# An antibody Fv against bacterial ATP synthase subunit delta

The starting design is an antibody Fv that sits across a helical patch and an adjoining loop of bacterial ATP synthase subunit delta. All structures and outcomes here are computed predictions, untested by experiment.

Target: MIELSPLARPYAKAIFSAALDAGNHEIVAKDLALLSVLSQTQEVSRLIEDPELSKDKIAQTIIGLADGEVDKLANKMLELLADNKRLNLIEAINTSYQELLEQHNNTSSIVVNVANLPSEDNKNMIIEKLLSEHGEGSNIEFSEDPSIMGGLSIKIGDETLDLSIRGKVKKLVNQLNF

Starting design: VH: QVQLQESGPGLVKPSETLSLTCTVSGFSVDDYNLHWVRQAPGKGLEWLGVIAPLSVAFYNTPFTSRLTISVDTSKNQFSLKLSSVTAADTAVYYCARSGNSALDHWGQGTLVTVSS VL: EIVLTQSPDFQSVTPKEKVTITCRASQSIDTKLHWYQQKPDQSPKLLIKHASTLMSGIPSRFSGSGSGTDFTLTINSLEAEDAATYYCQQRDPIRSTFGQGTKLEIK

Co-folded model of the target and the binder:
């Protein structure tokens, strides 16, 4: 039995980030939920699993069943999944996307573990960067852990930090001379 | 010049299978979602089902055991078969087309009477 | 199953009056609601798609509005040829349903 969530997560993160930039992340969420429902029907699932059918035709059939128009990002996702023969990931992508949306909308606890607590000015700079990259509704707490040998460790809720966020924050910390 | 036209027998005996064909022109049956809708005399519209490209069909819940919708791309036609009919199946039957769930083109309808 | 309930079932109307027909969905369908006109002995005709988009060739006296669960079809100045039965329709996400219909007759 193969877990699909690790395969789907990169797609979900990419489309969520693009949807945030475009300001349509809730529209995309509705489209992905609908595509997920359609993909789980026996009729569509059999199409997705048929190795003789054109994956592009299957994707267009699904779009047609989803009221004929989905957001450009959802449509592009289906085209990419068809090209990569991964249309079976639609449900897992929706699940991961909805989790990202919930975290974005809800206040999430972000814990910044540092060897020494930064000054208030440095805390505010780190807070500002984290809010700009993660979302304005986040709660950010600093925790001192002397066992950390330089730099910092960032934990968001109970999940691993996205590599792109971690990299951006790491650059800021380096500039602040921890 | 998008056109749809229903054809088939106007009288069907109880317990038999109602069979209708919709002939289309001005578009290909494998490019659009294609619907059957019926209307009992003096009553409202009742959606029966849809067939999408690649012969993906969905039916209204009461009809899932009795209804089959199919496509013949070589004749540019799609068809309805409703088994085990009763007098309650007496209606005008319409075929229709959609691209975005709205039924933008309709056939003229054909009356089917279920009677002994 | 999403149920569409139209109001009124029947209305006797005078030409030039403003007529309002409502359609209520049992749960939110966003703006995915369509309106049809059916004259006696004719096929239904799509008037308005997606709650408010007037189809080409439909007189501008027809308009639609609403989102979520409550939708309205308006005929701003009724004409005699508007005597017909009107249906709303939606798709949940696979199965389509129609409202029960609203019949307009001329006084």
């Amino acid at each position: 039995m193969i877990e699909l969530s690790p395969l789907a997560r990169p797609y979900a993160k990419a489309i969520f980030s693009a949807a945030l930039d475009a300001g349509n992340h809730e529209i995309v969420a509705k489209d992905l939920a609908l595509l997920s429902v359609l993909s789980q029907t026996q009729e569509v699932s059999r199409l997705i699993e048929d190795p003789e059918l054109s994956k592009d035709k299957i994707a267009q059939t699904i779009i047609g069943l989803a009221d004929g128009e989905v957001d450009k990002l959802a449509n592009k996702m289906l085209e990419l999944l068809a090209d990569n023969k991964r249309l079976n990931l639609i449900e897992a992508i929706n699940t991961s996307y909805q989790e990202l949306l919930e975290q974005h909308n809800n206040t999430s606890s972000i814990v910044v573990n540092v060897a020494n607590l930064p000054s208030e000015d440095n805390k505010n700079m780190i807070i500002e960067k984290l809010l700009s990259e993660h979302g304005e509704g986040s709660n950010i707490e600093f925790s001192e852990d002397p066992s950390i040998m330089g730099g910092l460790s960032i934990k968001i809720g109970d999940e691993t930090l996205d590599l792109s966020i971690r990299g951006k924050v790491k650059k800021l910390v380096n500039q602040l001379n921890f | 010049q998008v056109q749809l036209q229903e054809s088939g027998p106007g009288l069907v005996k109880p317990s038999e299978t109602l069979s209708l064909t919709c002939t289309v022109s001005g578009f290909s049956v494998d490019d659009y979602n294609l619907h059957w809708v019926r209307q009992a005399p003096g009553k409202g519209l009742e959606w029966l089902g849809v067939i999408a490209p690649l012969s993906v069909a969905f039916y209204n819940t009461p009809f899932t055991s009795r209804l089959t919708i199919s496509v013949d791309t070589s004749k540019n036609q799609f068809s309805l078969k409703l088994s085990s009919v009763t007098a309650a199946d007496t209606a005008v039957y319409y075929c229709a087309r959609s691209g975005n769930s709205a039924l933008d083109h309709w056939g003229q309808g054909t009356l089917v009477t279920v009677s002994s | 199953e999403i149920v569409l309930t139209q109001s009124p079932d029947f209305q006797s109307v005078t030409p030039k009056e403003k007529v309002t027909i409502t359609c209520r969905a049992s749960q939110s369908i966003d703006t995915k609601l369509h309106w049809y006109q059916q004259k006696p002995d004719q096929s239904p005709k799509l008037l308005i798609k997606h709650a408010s988009t007037l189809m080409s060739g439909i007189p501008s006296r027809f308009s639609g509005s609403g989102s979520g669960t409550d939708f309205t079809l308006t005929i701003n100045s009724l004409e005699a040829e508007d005597a017909a039965t009107y249906y709303c329709q939606q798709r949940d996400p696979i199965r389509s349903t129609f409202g029960q219909g609203t019949k307009l007759e001329i006084k």

Numbering is sequential along each chain. Binder residues carry HC or LC, for heavy or light chain; unprefixed residues are the target's.

HC Leu54, HC Val56 and HC Phe58 cover a largely hydrophobic surface that includes Leu47 and Leu65, while LC Pro93 and LC Ile94 rest on Leu34 and Leu38. HC Asn33 and LC Arg91 hydrogen-bond to the backbone of Gly64 and Leu65, respectively. HC Ser101 and LC His50 bond to Asp67, and LC Asp30 forms a salt bridge with Lys30.

## The light chain's third loop and its neighbours

Is HC N33D/LC I94L favourable or unfavourable for binding? Neither; it is predicted to be neutral, and the starting design remains the running best. HC Asp33 loses the bond to Gly64, and LC Leu94 only grazes Leu38. Asp67 trades its bond to the HC Ser101 backbone for one to LC His34.

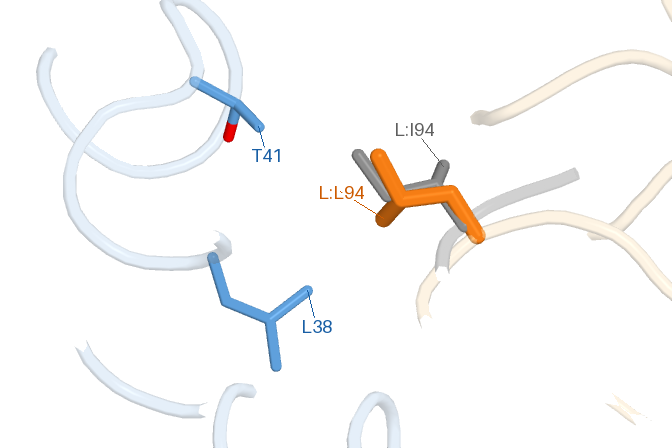
LC I94L beside Leu38 and Thr41, with the old side chain gray, the new one orange and target residues blue. Dashes in these pictures mark polar contacts in a single prediction; the discussion ignores those that don't recur across predictions.

What change in binding is predicted for LC R91Y/P93I? None, so neither edit stays. LC Tyr91 preserves the bond to the Leu65 backbone, and LC Ile93 reaches Val37 as well as Leu34. That gain may be offset as LC Ile94 leaves Leu38 and HC Ser101 loses its backbone bond to Asp67.

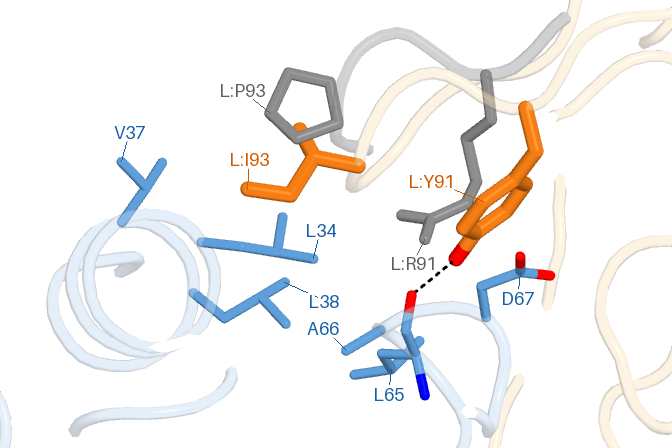
LC R91Y/P93I with Leu34, Val37, Leu65 and Asp67.

Is HC N100H a gain-of-affinity edit? No, predicted affinity is about unchanged, and the edit is dropped. Like the asparagine, the histidine merely brushes the loop around Asp67 and Gly68.

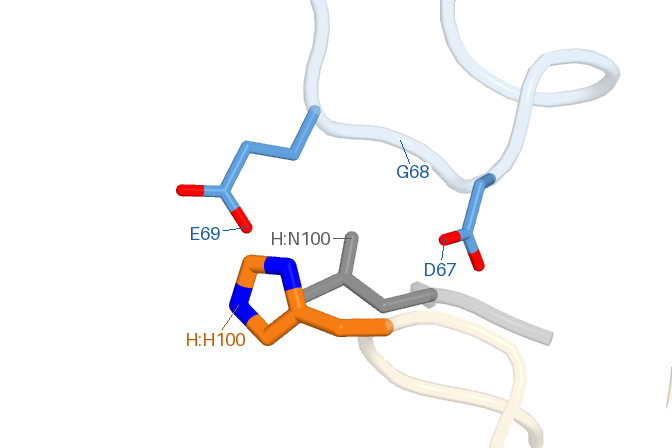
HC N100H near Asp67, Gly68 and Glu69.

Does LC I94L alone enhance affinity over the running best? No, modelled affinity is comparable, and isoleucine stays. Moving the side chain's branch loosens contact with Leu38, while HC Ser101 settles against Asp67. This particular Leu38 contact seems dispensable.

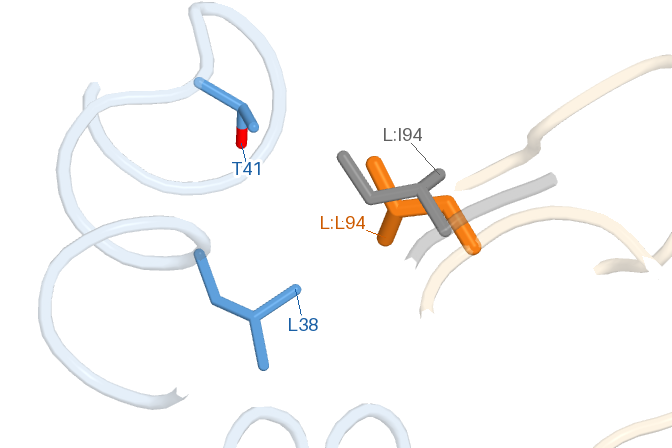
LC I94L next to Leu38 and Thr41.

## The heavy chain's edge and the Leu65 patch

How does HC D30E/G99R compare with the running best? It matches it closely in predicted affinity and is set aside. HC Glu30 loses the backbone hydrogen bond to Lys57, and HC Arg99, despite its length, only skims Gly64 and Gly68. Both positions appear peripheral.

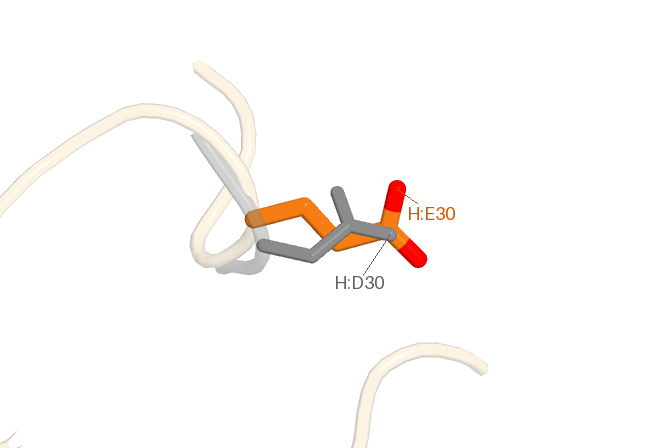
HC D30E, with no target residue close enough to draw.

Is HC F58H/LC K32F likely to make the binder stickier? No, it is predicted to be far less sticky and is discarded. HC Phe58 lies against Thr41, Glu43 and Leu65, whereas LC Lys32 hardly meets the target. The variant cannot be placed reliably, so its contacts are unknown. A smaller, more polar ring may suit this patch poorly, but the edits are not separated.

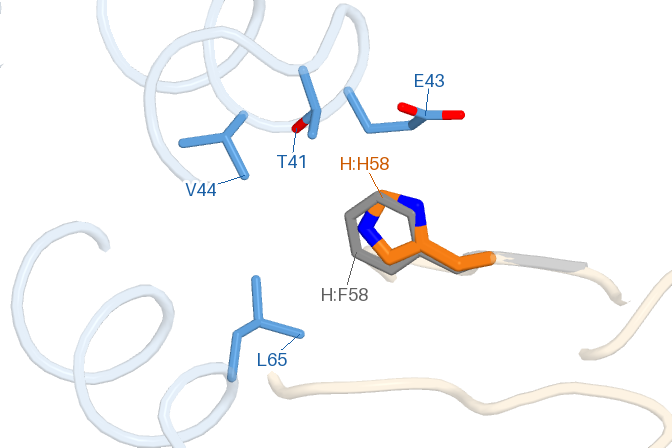
HC F58H among Thr41, Glu43, Val44 and Leu65.

## The acidic loop and the helix before it

Is HC S101G/LC R91K favourable or unfavourable? Favourable for predicted binding, and it becomes the running best. LC Lys91 keeps the Leu65 backbone bond and adds a salt bridge to Asp67. HC Gly101 gives up the serine's side-chain bond to Asp67 but retains the backbone one, and LC Pro93 slips off Leu34. Glycine may make room for the charge pair, though neither edit can be credited alone.

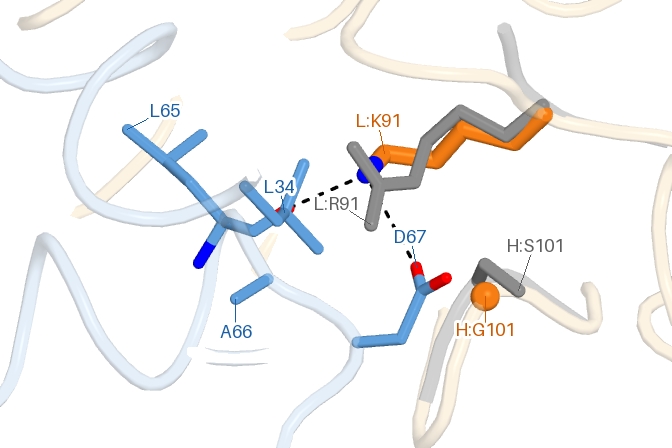
HC S101G/LC R91K with Leu34, Leu65, Ala66 and Asp67.

What verdict describes the predicted effect of HC P53R on binding? Improvement, and the edit is carried forward. Proline scarcely reaches the target, whereas arginine lies along Gln60 and Thr61, so added reach plausibly helps. Elsewhere, HC Ser98 bonds to Asp67, LC Pro93 meets Leu38, and LC Lys91 exchanges its Leu65 bond for a salt bridge with Glu69. HC Asp30 releases Lys57, and HC Leu54 leaves Ile58.

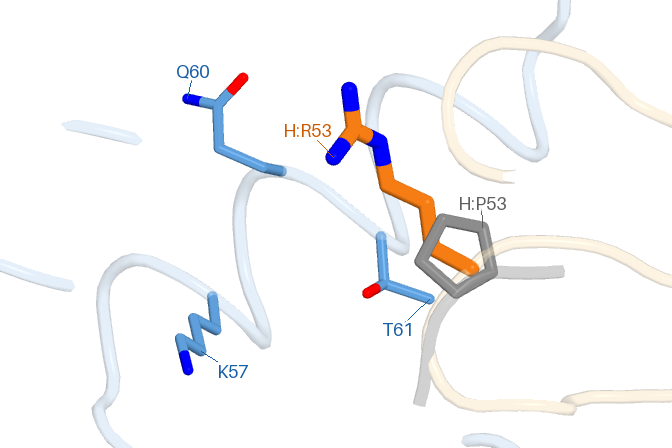
HC P53R beside Lys57, Gln60 and Thr61.

## From the Leu34 helix to Glu69

Is LC P93W a gain-of-affinity edit? No, it reduces predicted affinity and is not kept. Proline now touches Val37 and Leu38; tryptophan covers Ala33, Leu34 and Val37 but misses Leu38. Its broad, rigid ring may fit poorly among these aliphatic side chains.

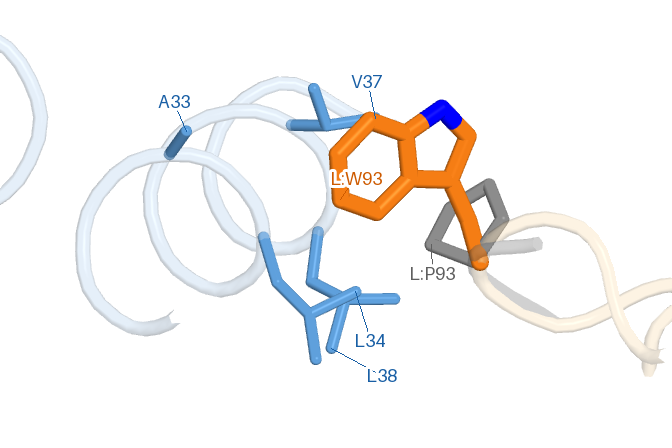
LC P93W against Ala33, Leu34, Val37 and Leu38.

Does HC G99Q/G101H show enhanced affinity? No, modelled affinity is diminished, so both glycines stay. HC Gln99 remains marginal, while HC His101 adds hydrogen bonds to Glu69 and the Ala66 backbone. LC Lys91 regains its Leu65 bond but loses the Glu69 salt bridge. That loss, or the cost of burying polar groups, may outweigh the new bonds; the contacts do not settle it.

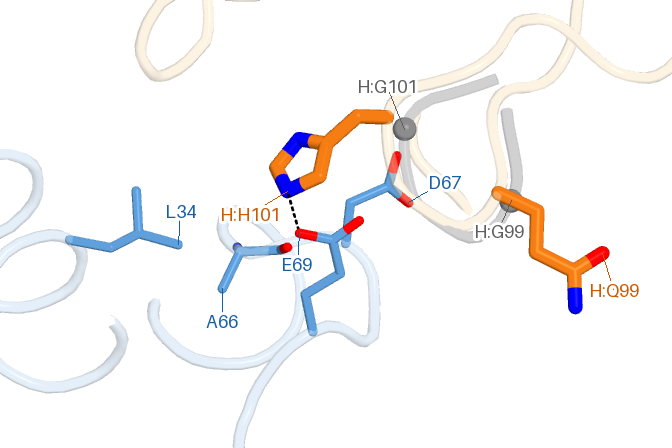
HC G99Q/G101H with Leu34, Ala66, Asp67 and Glu69.

How does HC A52G/LC P93I compare with the running best? It outperforms it in predicted affinity and takes its place. LC Ile93 adds Leu34 while holding Val37 and Leu38, a natural setting for a branched hydrophobic side chain. HC Gly52 largely withdraws from Leu65, while HC Asn33 gains bonds to Asp67 and the Leu65 backbone, and HC Leu54 meets Thr61. Either edit could contribute, and the same isoleucine is part of an earlier neutral pair.

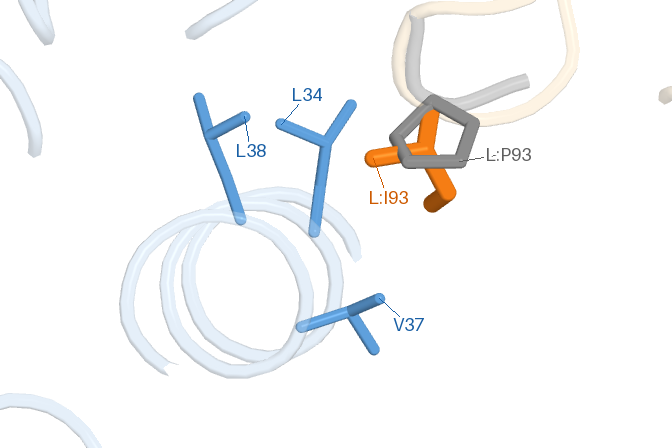
LC P93I against Leu34, Val37 and Leu38.

## The heavy chain's second loop

Is HC G52L/F58H likely to make the binder stickier? No, it is expected to be much less sticky and is rejected. HC Gly52 and HC Phe58 both face Leu65, and with them replaced no dependable bound arrangement emerges. The histidine is shared with the earlier steep decline, which casts suspicion on it, although leucine could also crowd the site.

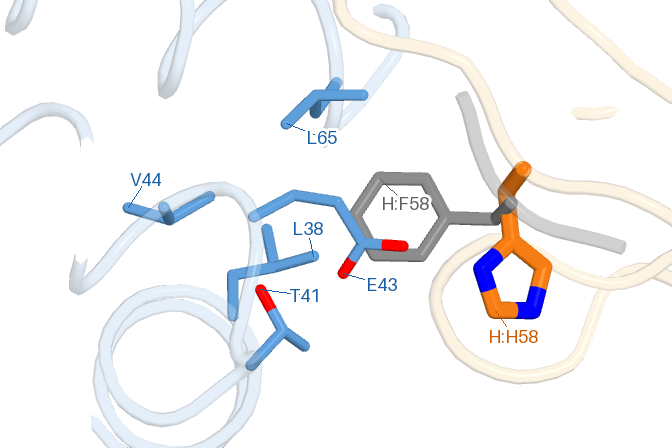
HC F58H with Leu38, Thr41, Glu43, Val44 and Leu65.

Is HC R53Q/LC K32N favourable or unfavourable? Neither; predicted binding is similar, and the running best stands. Glutamine reproduces the arginine's current contacts, bonding to the Gln60 backbone and resting on Thr61, which suggests that reach matters more than charge. LC Asn32 forfeits a salt bridge that LC Lys32 now makes with Glu69, at little apparent cost.

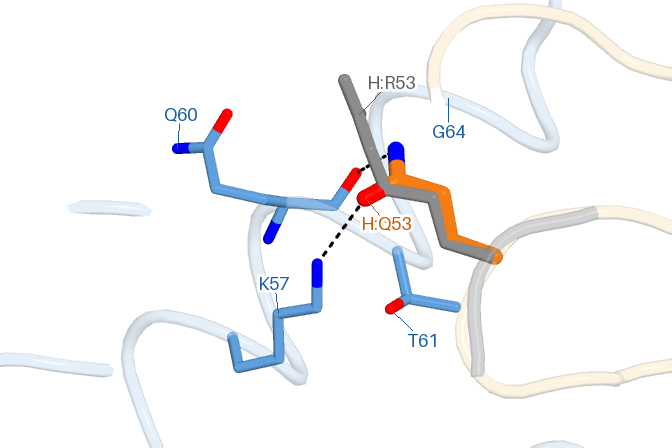
HC R53Q beside Lys57, Gln60, Thr61 and Gly64.

## The backbone from Gly64 to Gly68

What binding change is expected from HC N100Y/LC K32S? None, and the edits are left behind. HC Tyr100 keeps the asparagine's backbone-to-backbone bond with Asp67 and leans on Gly68. LC Ser32 loses the Glu69 salt bridge, and LC Lys91 loses a bond to the Ala66 backbone. These changes may cancel or simply matter little.

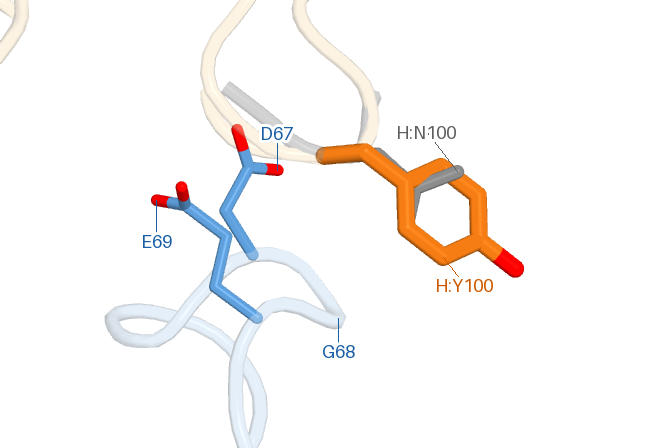
HC N100Y near Asp67, Gly68 and Glu69.

Does HC G99Q/N100Q bring a gain in affinity? No, computed affinity is about the same, and the variant is not adopted. HC Gln99 hardly reaches Asp67, while HC Gln100 adds backbone bonding to Asp67 and contact with Gly68; LC Lys91 again releases Ala66. Bonding through the backbone may explain why HC position 100 accepts such different side chains.

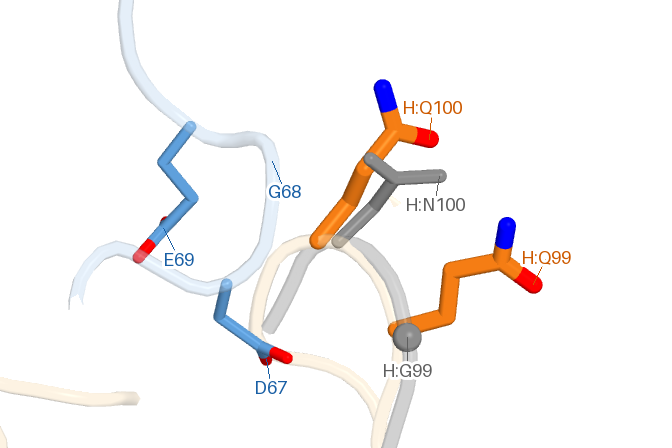
HC G99Q/N100Q near Asp67, Gly68 and Glu69.

Does HC N33Y show enhanced affinity over the running best? No, predicted affinity is greatly diminished, and asparagine stays. Its compact amide bonds to Asp67 and the backbone of Gly64 and Leu65. Tyrosine presses against Leu65 and Asp67 without those bonds, while HC Leu54 loses Thr61 and LC Lys91 loses Ala66. The bulky ring probably both removes a polar network and disturbs its neighbours.

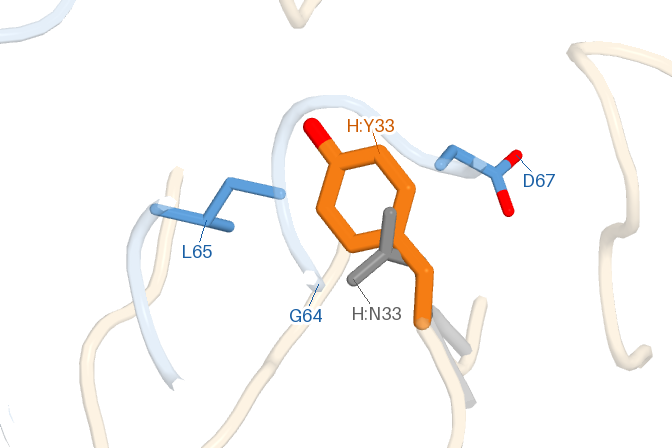
HC N33Y with Gly64, Leu65 and Asp67.

## The whole interface

The overall best design carries HC A52G/P53R/S101G and LC R91K/P93I. It is predicted to bind far better than the start, with a confidently modelled interface.

Final design: VH: QVQLQESGPGLVKPSETLSLTCTVSGFSVDDYNLHWVRQAPGKGLEWLGVIGRLSVAFYNTPFTSRLTISVDTSKNQFSLKLSSVTAADTAVYYCARSGNGALDHWGQGTLVTVSS VL: EIVLTQSPDFQSVTPKEKVTITCRASQSIDTKLHWYQQKPDQSPKLLIKHASTLMSGIPSRFSGSGSGTDFTLTINSLEAEDAATYYCQQKDIIRSTFGQGTKLEIK

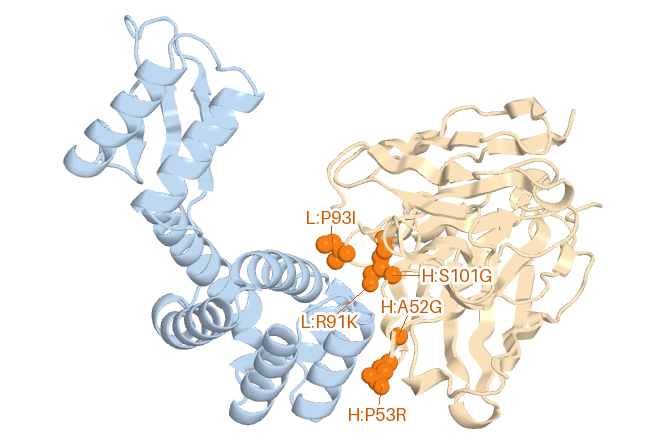
The final complex, with the target pale blue, the binder pale orange and side chains that differ from the start as orange spheres.

On the target's helices, the predictions favour well-fitted hydrophobic side chains: HC Phe58 over Leu65, HC Leu54 and HC Val56 on Leu47, and LC Ile93, introduced with HC Gly52, across Leu34, Val37 and Leu38. HC position 53 suits a long polar residue, arginine or glutamine, that reaches Gln60 and Thr61.

Around the acidic loop, they favour a positive LC Lys91 paired with a tiny HC Gly101, plus compact hydrogen-bonding residues at HC Asn33 and HC Ser98. HC positions 30, 99 and 100 appear tolerant. They disfavour bulky rings at HC position 33 and LC position 93 and, judging from paired edits only, histidine at HC positions 58 and 101.